User: An aspartate in a target loop meets a pair of arginines from my 65-residue minibinder. The target is a CobQ/CobB/MinD/ParA nucleotide binding domain-containing protein from Corynebacterium.

Target: MILTVANLKGGSGRTTTALMLAQVASEHGASVRVVDADPRGGSATTAKYATKEGSPLPFPVDRVPIYEKHAETYPLTDRILNPSRQYDLTIIDTASVSPAAIRILSPVSDFVIIPAFPSSADFHPTLATVESVAGSCAVLLNRIGRAVTLEAEFLLQLQKKNVNIFDTAIPDIRAFRDPLEGRMKDNLYDYEMVAGELQEMLRSKINVAWGTTYKPKSTAVPN

Starting binder: MNISYRVRQYGERLAVVILKDGYQVVTIQPSYVEPSDLTEEEKEILREAYKEYLSEEAFEKFMKR

A model of the two together, with the target as the first chain:
């Protein structure tokens, strides 16, 4: 299974989302690979720092940069697809401001996760991200406050375009801003809910066990 | 106006999505809110969600926070 984590907005939580979902899958016994496709470094920089601090991540994070200028001729099969055959799950961490990377990666991904703040500043970059995806995607609301007040324009415009939004949202807590503070394992529970929701969205395509299967119940009133 | 909701459960945690006319307008995750942060309508929706997915006792425990 191949997942891509993308948003054209910098600081949207892409690296944290990729690493936390990789940690969830690894804790549940999946073989996991993270691909850092950011030319400037992202999850690979985080993984290198974790090793220096004596707490290496339990999965490989491979630096496989995709440059915007050469994206259309990028050797995806040799650099990403063939190496990913050895793993139950590959998660691709993309660069901000790289629409070409999203366009070449989304067709080969089973799903694209779009972490986003529900704010005015993030609206246009998040919408542009959705519009760059070829295939299945959903927005993951990030850094929500205690009283969840959602930007009505942000959510309404995405929903009018039939963009899926995760039911689970990620709260604004310190552990999710810095996944390396030795607490990533202790703060997985929201990302375990995300993983379970994703498995439900991919029901017809899923043969990858996240270990413990989440069994969602939905009480949706018919529209 | 049609009001509906969806519920996600992981152990004792819930995420409750409230929809108005088919559009998501609020997400309530009880682990991150206090009862005083909720409207009476939101409390009633949350009661029904707890009753179905957990228990009325779990809802009452949340309401005592």
């Amino acid at each position: 299974m191949i997942l891509t984590v993308a948003n054209l907005k910098g600081g949207s939580g892409r690296t944290t989302t990729a690493l936390m979902l990789a940690q969830v899958a690894s804790e549940h016994g999946a073989s996991v690979r993270v691909v850092d496709a950011d030319p400037r470094g992202g999850s690979a920089t985080t993984a290198k720092y974790a090793t220096k601090e004596g707490s290496p991540l339990p999965f490989p994070v491979d630096r496989v940069p995709i440059y915007e200028k050469h994206a259309e001729t990028y050797p995806l099969t040799d650099r990403i697809l063939n190496p990913s055959r050895q793993y139950d799950l590959t998660i691709i961490d993309t660069a901000s401001v790289s629409p070409a990377a999203i366009r070449i990666l989304s067709p080969v991904s089973d799903f694209v996760i779009i972490p986003a703040f529900p704010s005015s500043a993030d609206f246009h970059p998040t919408l542009a991200t959705v519009e760059s995806v070829a295939g299945s995607c959903a927005v993951l609301l990030n850094r929500i406050g205690r009283a969840v007040t959602l930007e009505a324009e942000f959510l309404l415009q995405l929903q009018k375009k039939n963009v899926n939004i995760f039911d689970t949202a990620i709260p604004d807590i310190r552990a999710f801003r810095d996944p390396l503070e030795g607490r990533m394992k202790d703060n997985l529970y929201d990302y375990e809910m995300v993983a379970g929701e994703l498995q439900e969205m991919l029901r017809s395509k899923i043969n990858v066990a996240w270990g413990t299967t989440y069994k969602p119940k939905s009480t949706a009133v018919p529209n | 106006m049609n009001i509906s909701y969806r519920v996600r459960q992981y152990g004792e945690r819930l995420a409750v999505v409230i929809l108005k006319d088919g559009y998501q307008v609020v997400t309530i995750q009880p682990s991150y809110v206090e009862p005083s942060d909720l409207t009476e309508e939101e409390k009633e929706i949350l009661r029904e969600a707890y009753k179905e997915y957990l228990s009325e006792e779990a809802f009452e425990k949340f309401m005592k926070r």

How should I judge mutations to this binder?

Advisor: Compare each variant with the reference, meaning the best design so far. All structures and binding effects here are computed, not measured, and may be mistaken.

User: The first round changes arginine 8 to lysine. On the binder's first strand, Arg8 forms salt bridges with target Asp167 and Glu200 and rests against Glu197. Is affinity lost or gained?

Advisor: It loses predicted affinity. Lys8 keeps the Asp167 bridge and meets target Tyr214 and Pro216, but leaves both glutamates. Arginine's longer, forked side chain probably suits this acidic patch better.

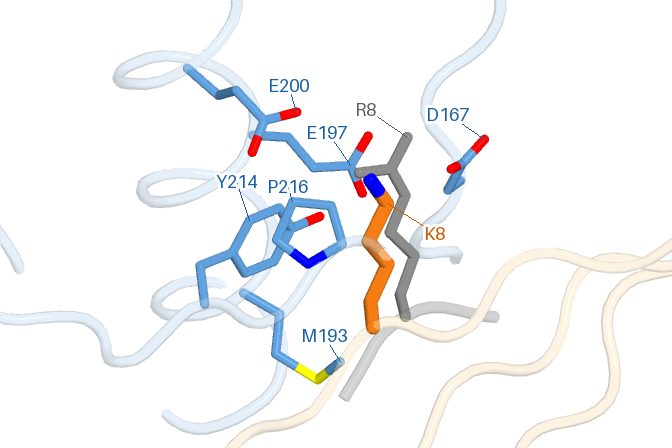
Arginine 8 to lysine near target Asp167, Glu197 and Glu200, with the old side chain gray, the new orange and target residues blue. These views use one predicted model apiece and draw its polar contacts as dashes; the text follows the consensus of the predictions, so the two can differ.

User: Arg6, on the same strand, also pairs with target Asp167. Is the binder worse after arginine 6 to proline?

Advisor: Yes, it is predicted to bind far worse, with no reliable placement on the target. Proline removes the charge and may also distort the strand.

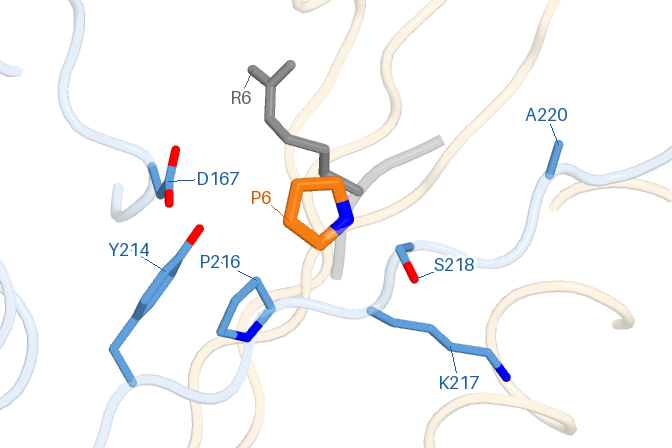
Arginine 6 to proline, near target Asp167 and Ser218.

User: Tyr23, on the third strand, lies against target Leu156, Gln159 and Lys160. Binder loop residue Tyr32 touches target Pro171 and hydrogen-bonds to Asp190. Is binding worse or better with tyrosine 23 to leucine plus tyrosine 32 to lysine?

Advisor: Worse, in the prediction. Leu23 retains only Gln159, Lys32 keeps Pro171 and forms a salt bridge with Asp190, and binder Arg8 loses its Glu200 bridge. Lost aromatic surface may be the cost, but neither mutation is isolated.

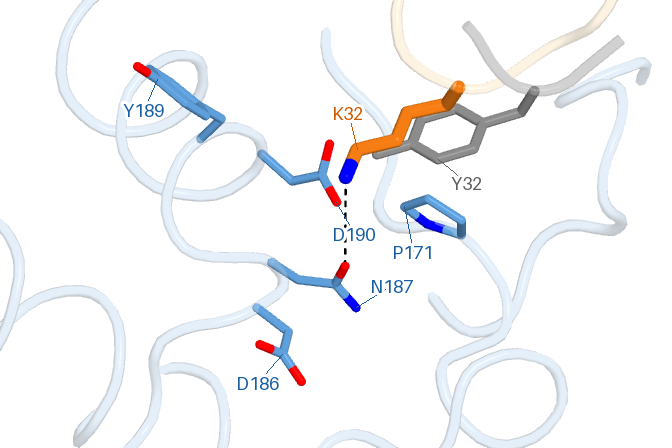
Tyrosine 32 to lysine, near target Pro171 and Asp190.

User: Leu14, on the second strand, grazes target Met193, while Tyr53, on the binder's helix, leans on target Lys217. How does leucine 14 to glutamate with tyrosine 53 to lysine affect recognition?

Advisor: Predicted recognition suffers. The binder shifts, Glu14 still grazes Met193, and Lys53 finds no lasting partner. Either mutation could be responsible.

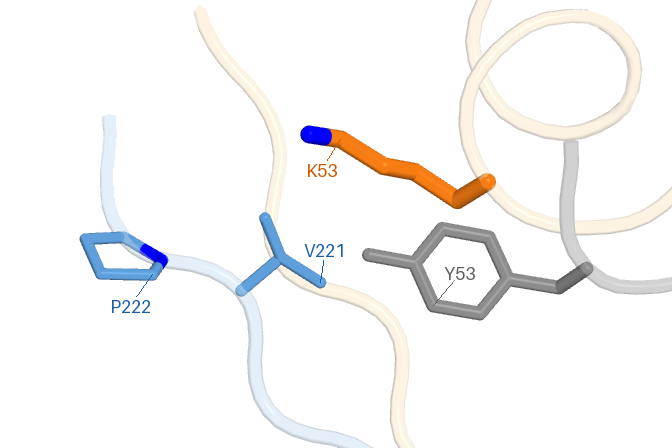
Tyrosine 53 to lysine near target Val221 and Pro222, with the old binder laid onto the new pose.

User: Would you anticipate weaker binding from arginine 6 to leucine, where the arginine pairs with target Asp167?

Advisor: Yes, far weaker binding is expected, and no dependable pose emerges. Leucine fits strands well, so the missing salt bridge is the likelier explanation for both mutations here.

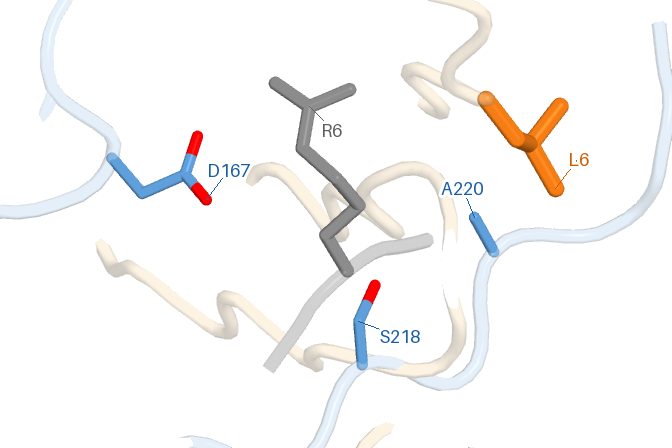
Arginine 6 to leucine, laid onto the earlier pose near target Asp167, Ser218 and Ala220.

User: Tyr10, on the first strand, hydrogen-bonds to target Glu192 and touches Met193 and Tyr214. Does tyrosine 10 to histidine lose or gain affinity?

Advisor: Neither is predicted, so the starting design remains the reference. His10 keeps the hydrogen bond and Met193, trading target Tyr214 for Tyr189. Another polar ring apparently does a similar job.

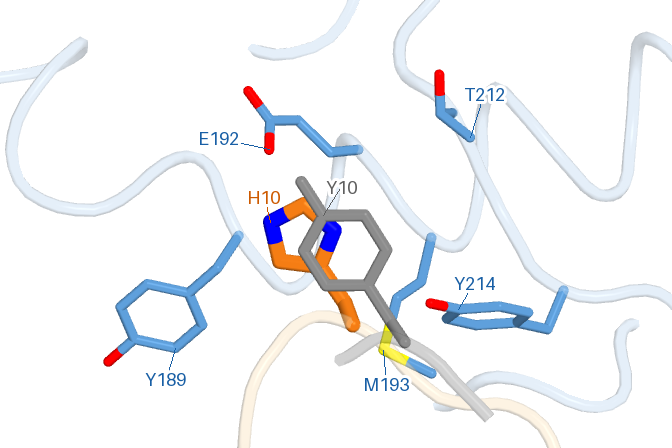
Tyrosine 10 to histidine, near target Tyr189, Glu192 and Met193.

User: Gln24, on the third strand, makes a backbone hydrogen bond to target Gln159, and binder Tyr53 rests on target Lys217. Is the binder worse after glutamine 24 to lysine and tyrosine 53 to asparagine?

Advisor: No, it is predicted to bind better, and both mutations enter the reference. Lys24 keeps that bond, lies against Gln159, hydrogen-bonds to target Ile165's backbone and forms a salt bridge with Asp167. Asn53 only brushes Lys217. Binder Ala15 and Thr27 also gain contacts. Extra positive charge beside Asp167 plausibly helps, though the credit cannot be divided.

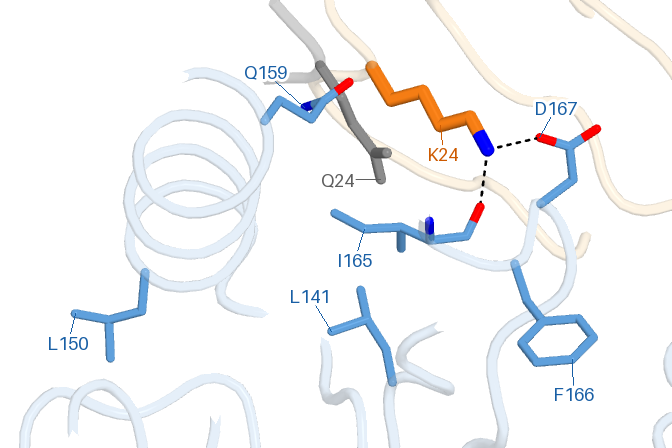
Glutamine 24 to lysine, near target Gln159, Ile165 and Asp167.

User: Binder Arg8 now bridges target Asp167, Glu197 and Glu200, while binder Tyr32 still meets Pro171 and Asp190. Is binding worse or better with arginine 8 to tyrosine and tyrosine 32 to glutamate?

Advisor: Far worse, as modelled. Tyr8 hydrogen-bonds to Asp167 but forms no salt bridges, and Glu32 puts a negative charge beside Asp190. Both seem poorly matched to an acidic surface, although this round cannot separate them.

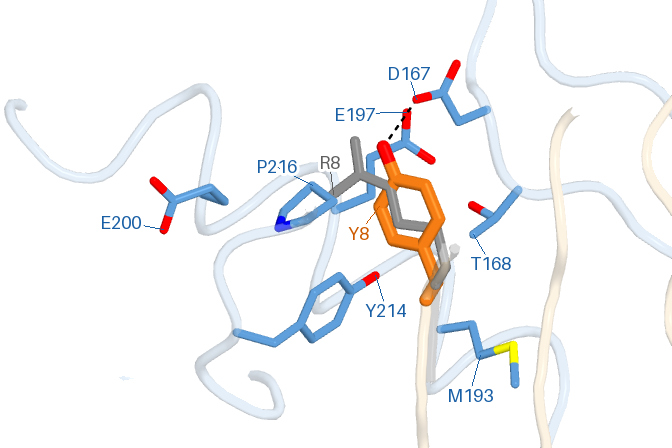
Arginine 8 to tyrosine, near target Asp167, Glu197 and Glu200.

User: Val7, on the first strand, skims target Pro216 and Lys217. What does valine 7 to isoleucine do to recognition?

Advisor: Recognition is predicted to suffer. Ile7 presses against Lys217, which gains a salt bridge with binder Glu52. However, binder Tyr5 and Lys24 lose their packing against target Val221 and Gln159, respectively. The added bulk may unsettle the fit elsewhere.

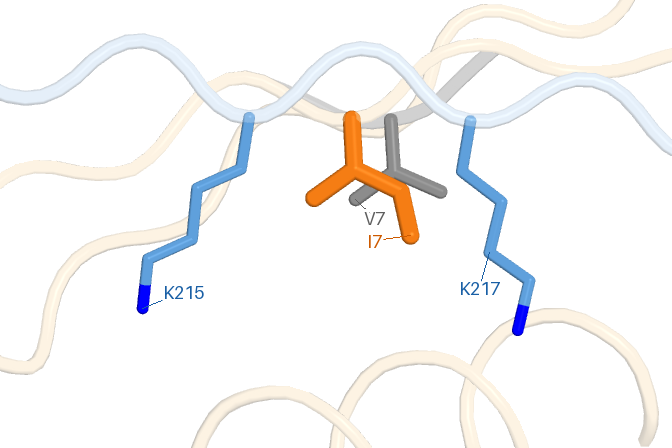
Valine 7 to isoleucine, near target Lys215 and Lys217.

User: Ile45, on the binder's helix, touches target Val221. Would you expect isoleucine 45 to valine to weaken binding?

Advisor: No, comparable binding is expected, and the reference stays. The shorter valine makes no persistent target contact, suggesting this one contributes little.

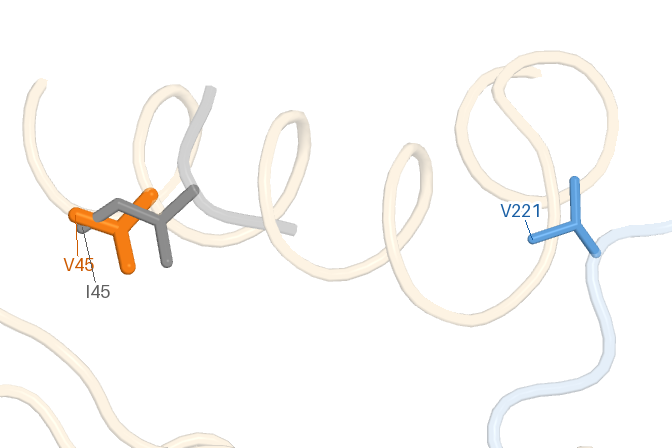
Isoleucine 45 to valine, near target Val221.

User: Does arginine 8 to tyrosine alone, at the position bridging target Asp167, Glu197 and Glu200, lose or gain affinity?

Advisor: It loses a great deal of predicted affinity, even with binder Tyr32 intact. The ring contacts much the same patch and hydrogen-bonds to Asp167, which apparently cannot replace the salt bridges.

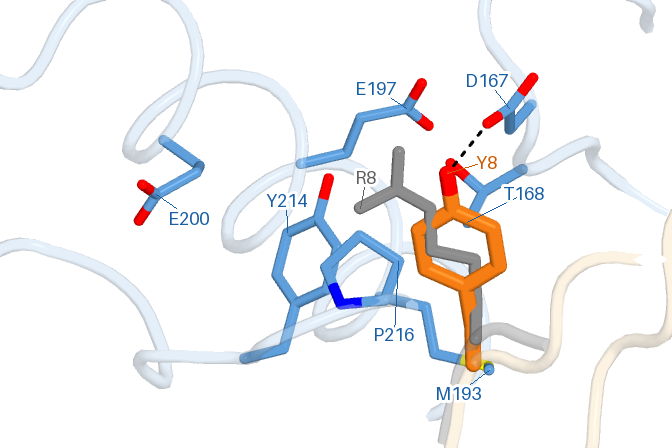
Arginine 8 to tyrosine, near target Asp167, Thr168 and Glu197.

User: Is the binder worse after arginine 8 to leucine, facing those same acidic partners?

Advisor: Yes, computed binding is far worse. Leu8 sits against target Asp167, Thr168, Met193 and Tyr214 without salt bridges. It probably covers acidic surface without balancing the charge.

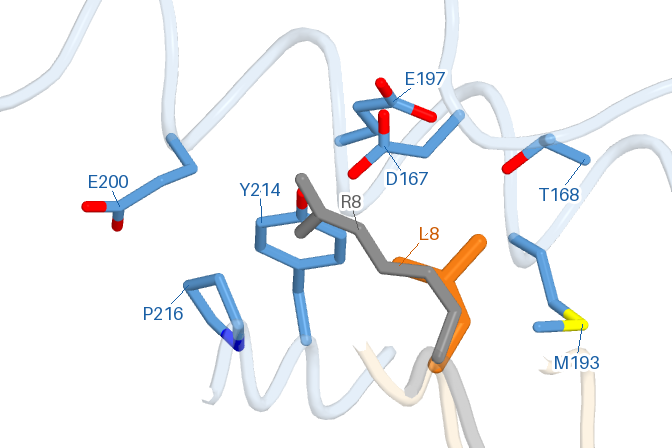
Arginine 8 to leucine, near target Asp167, Met193 and Tyr214.

User: Ala15, on the second strand, touches target Met193, and binder Tyr23 currently contacts target Leu156 and Gln159. Is binding worse or better with alanine 15 to glycine plus tyrosine 23 to tryptophan?

Advisor: Worse, by prediction. Gly15 loses its contact, while Trp23 keeps both partners and adds target Lys160. Glycine may loosen the strand, but the larger ring could also be at fault.

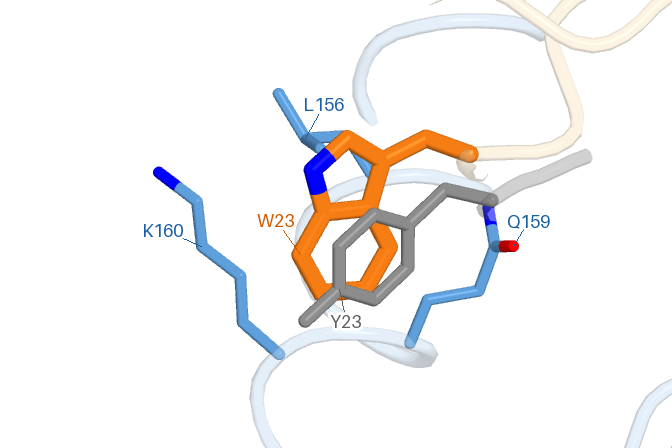
Tyrosine 23 to tryptophan, near target Leu156, Gln159 and Lys160.

User: Val17, on the second strand, rests on target Asp167, and Val26, on the third, on target Val148. How does valine 17 to proline with valine 26 to glycine affect recognition?

Advisor: Modelled recognition looks essentially the same, and neither is kept. Pro17 still meets Asp167, while Gly26 only grazes target Val148, Leu150 and Leu155. Both residues usually weaken strands, but new hydrogen bonds from binder Lys24 and Thr27 to the target backbone may compensate.

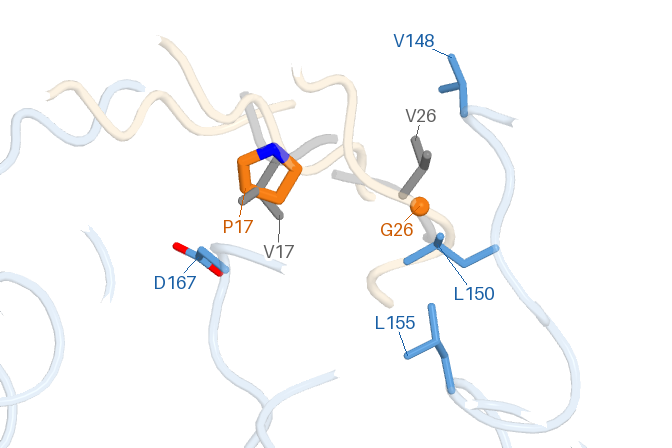
Valine 17 to proline and valine 26 to glycine, near target Val148, Leu150 and Asp167.

User: Thr27, on the third strand, hydrogen-bonds to target Asp167's backbone. Would you anticipate weaker binding with threonine 27 to isoleucine?

Advisor: No, better binding is predicted, and this becomes the reference. Ile27 gives up that bond, settles against target Leu150 and pairs backbone to backbone with Val148. A branched, nonpolar side chain likely suits this hydrophobic spot, outweighing binder Arg8's lost salt bridge with target Glu197.

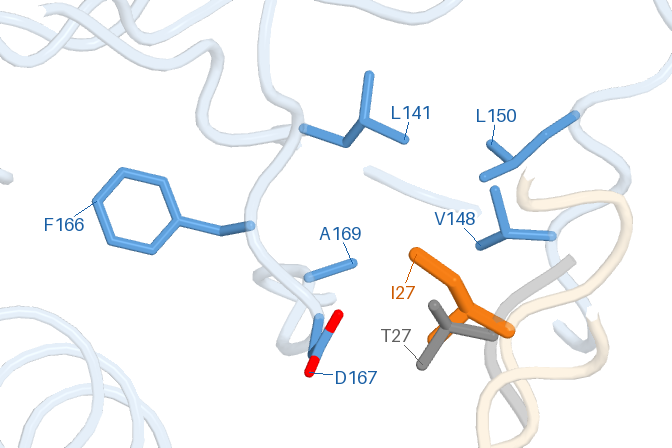
Threonine 27 to isoleucine, near target Val148, Leu150 and Asp167.

User: Met1, at the binder's tip, makes a backbone hydrogen bond to target Asn223. Does methionine 1 to glutamine lose or gain affinity?

Advisor: Neither, as computed, so Met1 stays. Gln1 makes the same bond, presumably because it does not depend on the side chain.

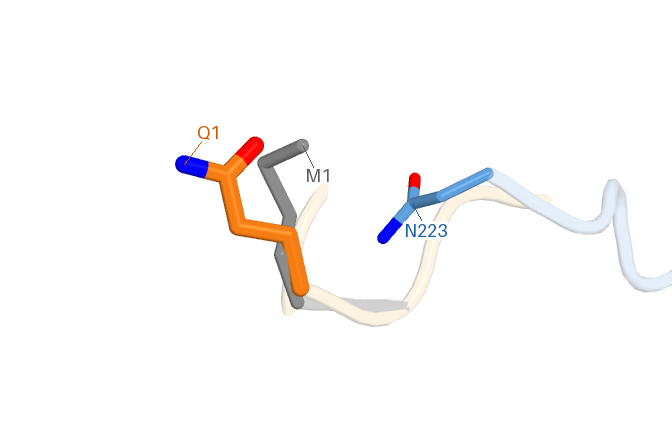
Methionine 1 to glutamine, near target Asn223.

User: Binder Arg8 now bridges target Asp167, touches Glu197 and Pro216, and hydrogen-bonds to Tyr214's backbone. Is the binder worse after arginine 8 to asparagine?

Advisor: Yes, it is predicted to bind far worse, and its position on the target becomes uncertain. Short, neutral asparagine probably lacks both the reach and the charge.

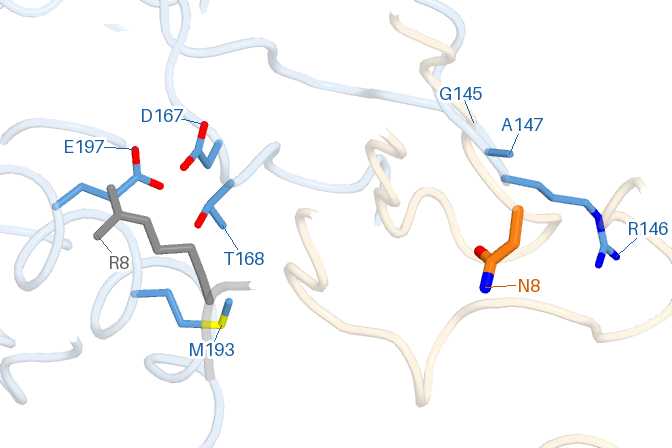
Arginine 8 to asparagine, laid onto the earlier pose near target Asp167, Met193 and Glu197.

User: Glu42, on the binder's helix, has no consistent target partner. Is binding worse or better with glutamate 42 to glutamine?

Advisor: Neither; predicted binding is about unchanged, and the reference stands. Gln42 just brushes target Val148, so the position seems peripheral.

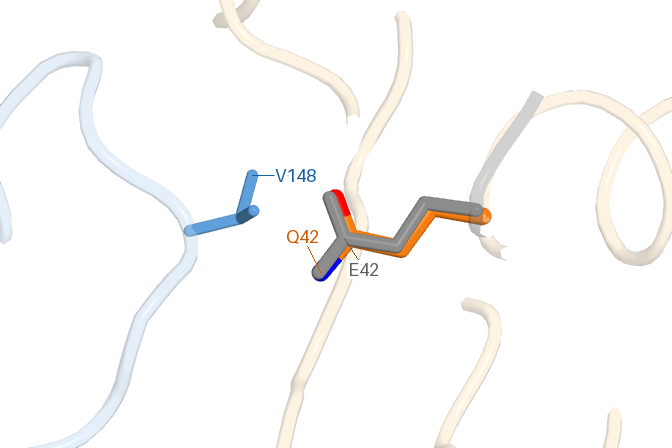
Glutamate 42 to glutamine, near target Val148.

User: Which design is best overall?

Advisor: The one carrying glutamine 24 to lysine, threonine 27 to isoleucine and tyrosine 53 to asparagine. It is predicted to bind far better than the start, with a confidently modelled interface.

Final binder: MNISYRVRQYGERLAVVILKDGYKVVIIQPSYVEPSDLTEEEKEILREAYKENLSEEAFEKFMKR

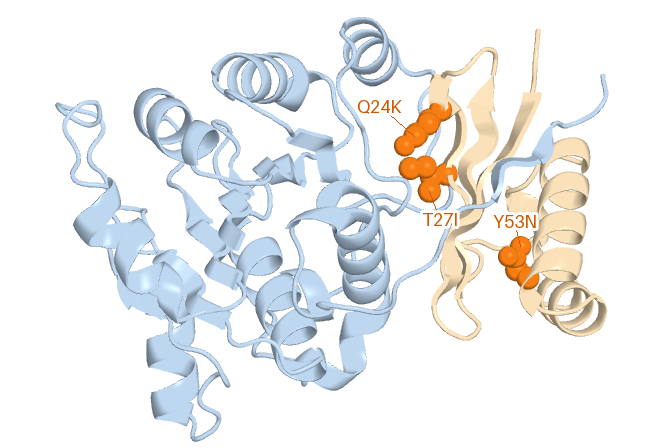
The final complex, with the target pale blue, the binder pale orange and side chains that differ from the start as orange spheres.

User: What does this target want from a binder?

Advisor: The predictions favor positive charge around target Asp167, supplied by binder Arg6, Arg8 and probably Lys24. Position 8 appears to need arginine specifically, since even lysine falls short. They also favor nonpolar Ile27 against target Leu150, in a pose where the binder's third strand pairs with the backbone of target Val148 and Leu150, and its first with Thr219 and Val221.

On the binder, position 10 accepts tyrosine or histidine, and positions 1, 42 and 45 tolerate the mutations tried. Ala15, Tyr23 and Tyr32 look worth keeping, though that evidence comes only from paired mutations. The predictions argue against extra bulk at position 7 and, most strongly, against uncharged replacements for Arg6 or Arg8.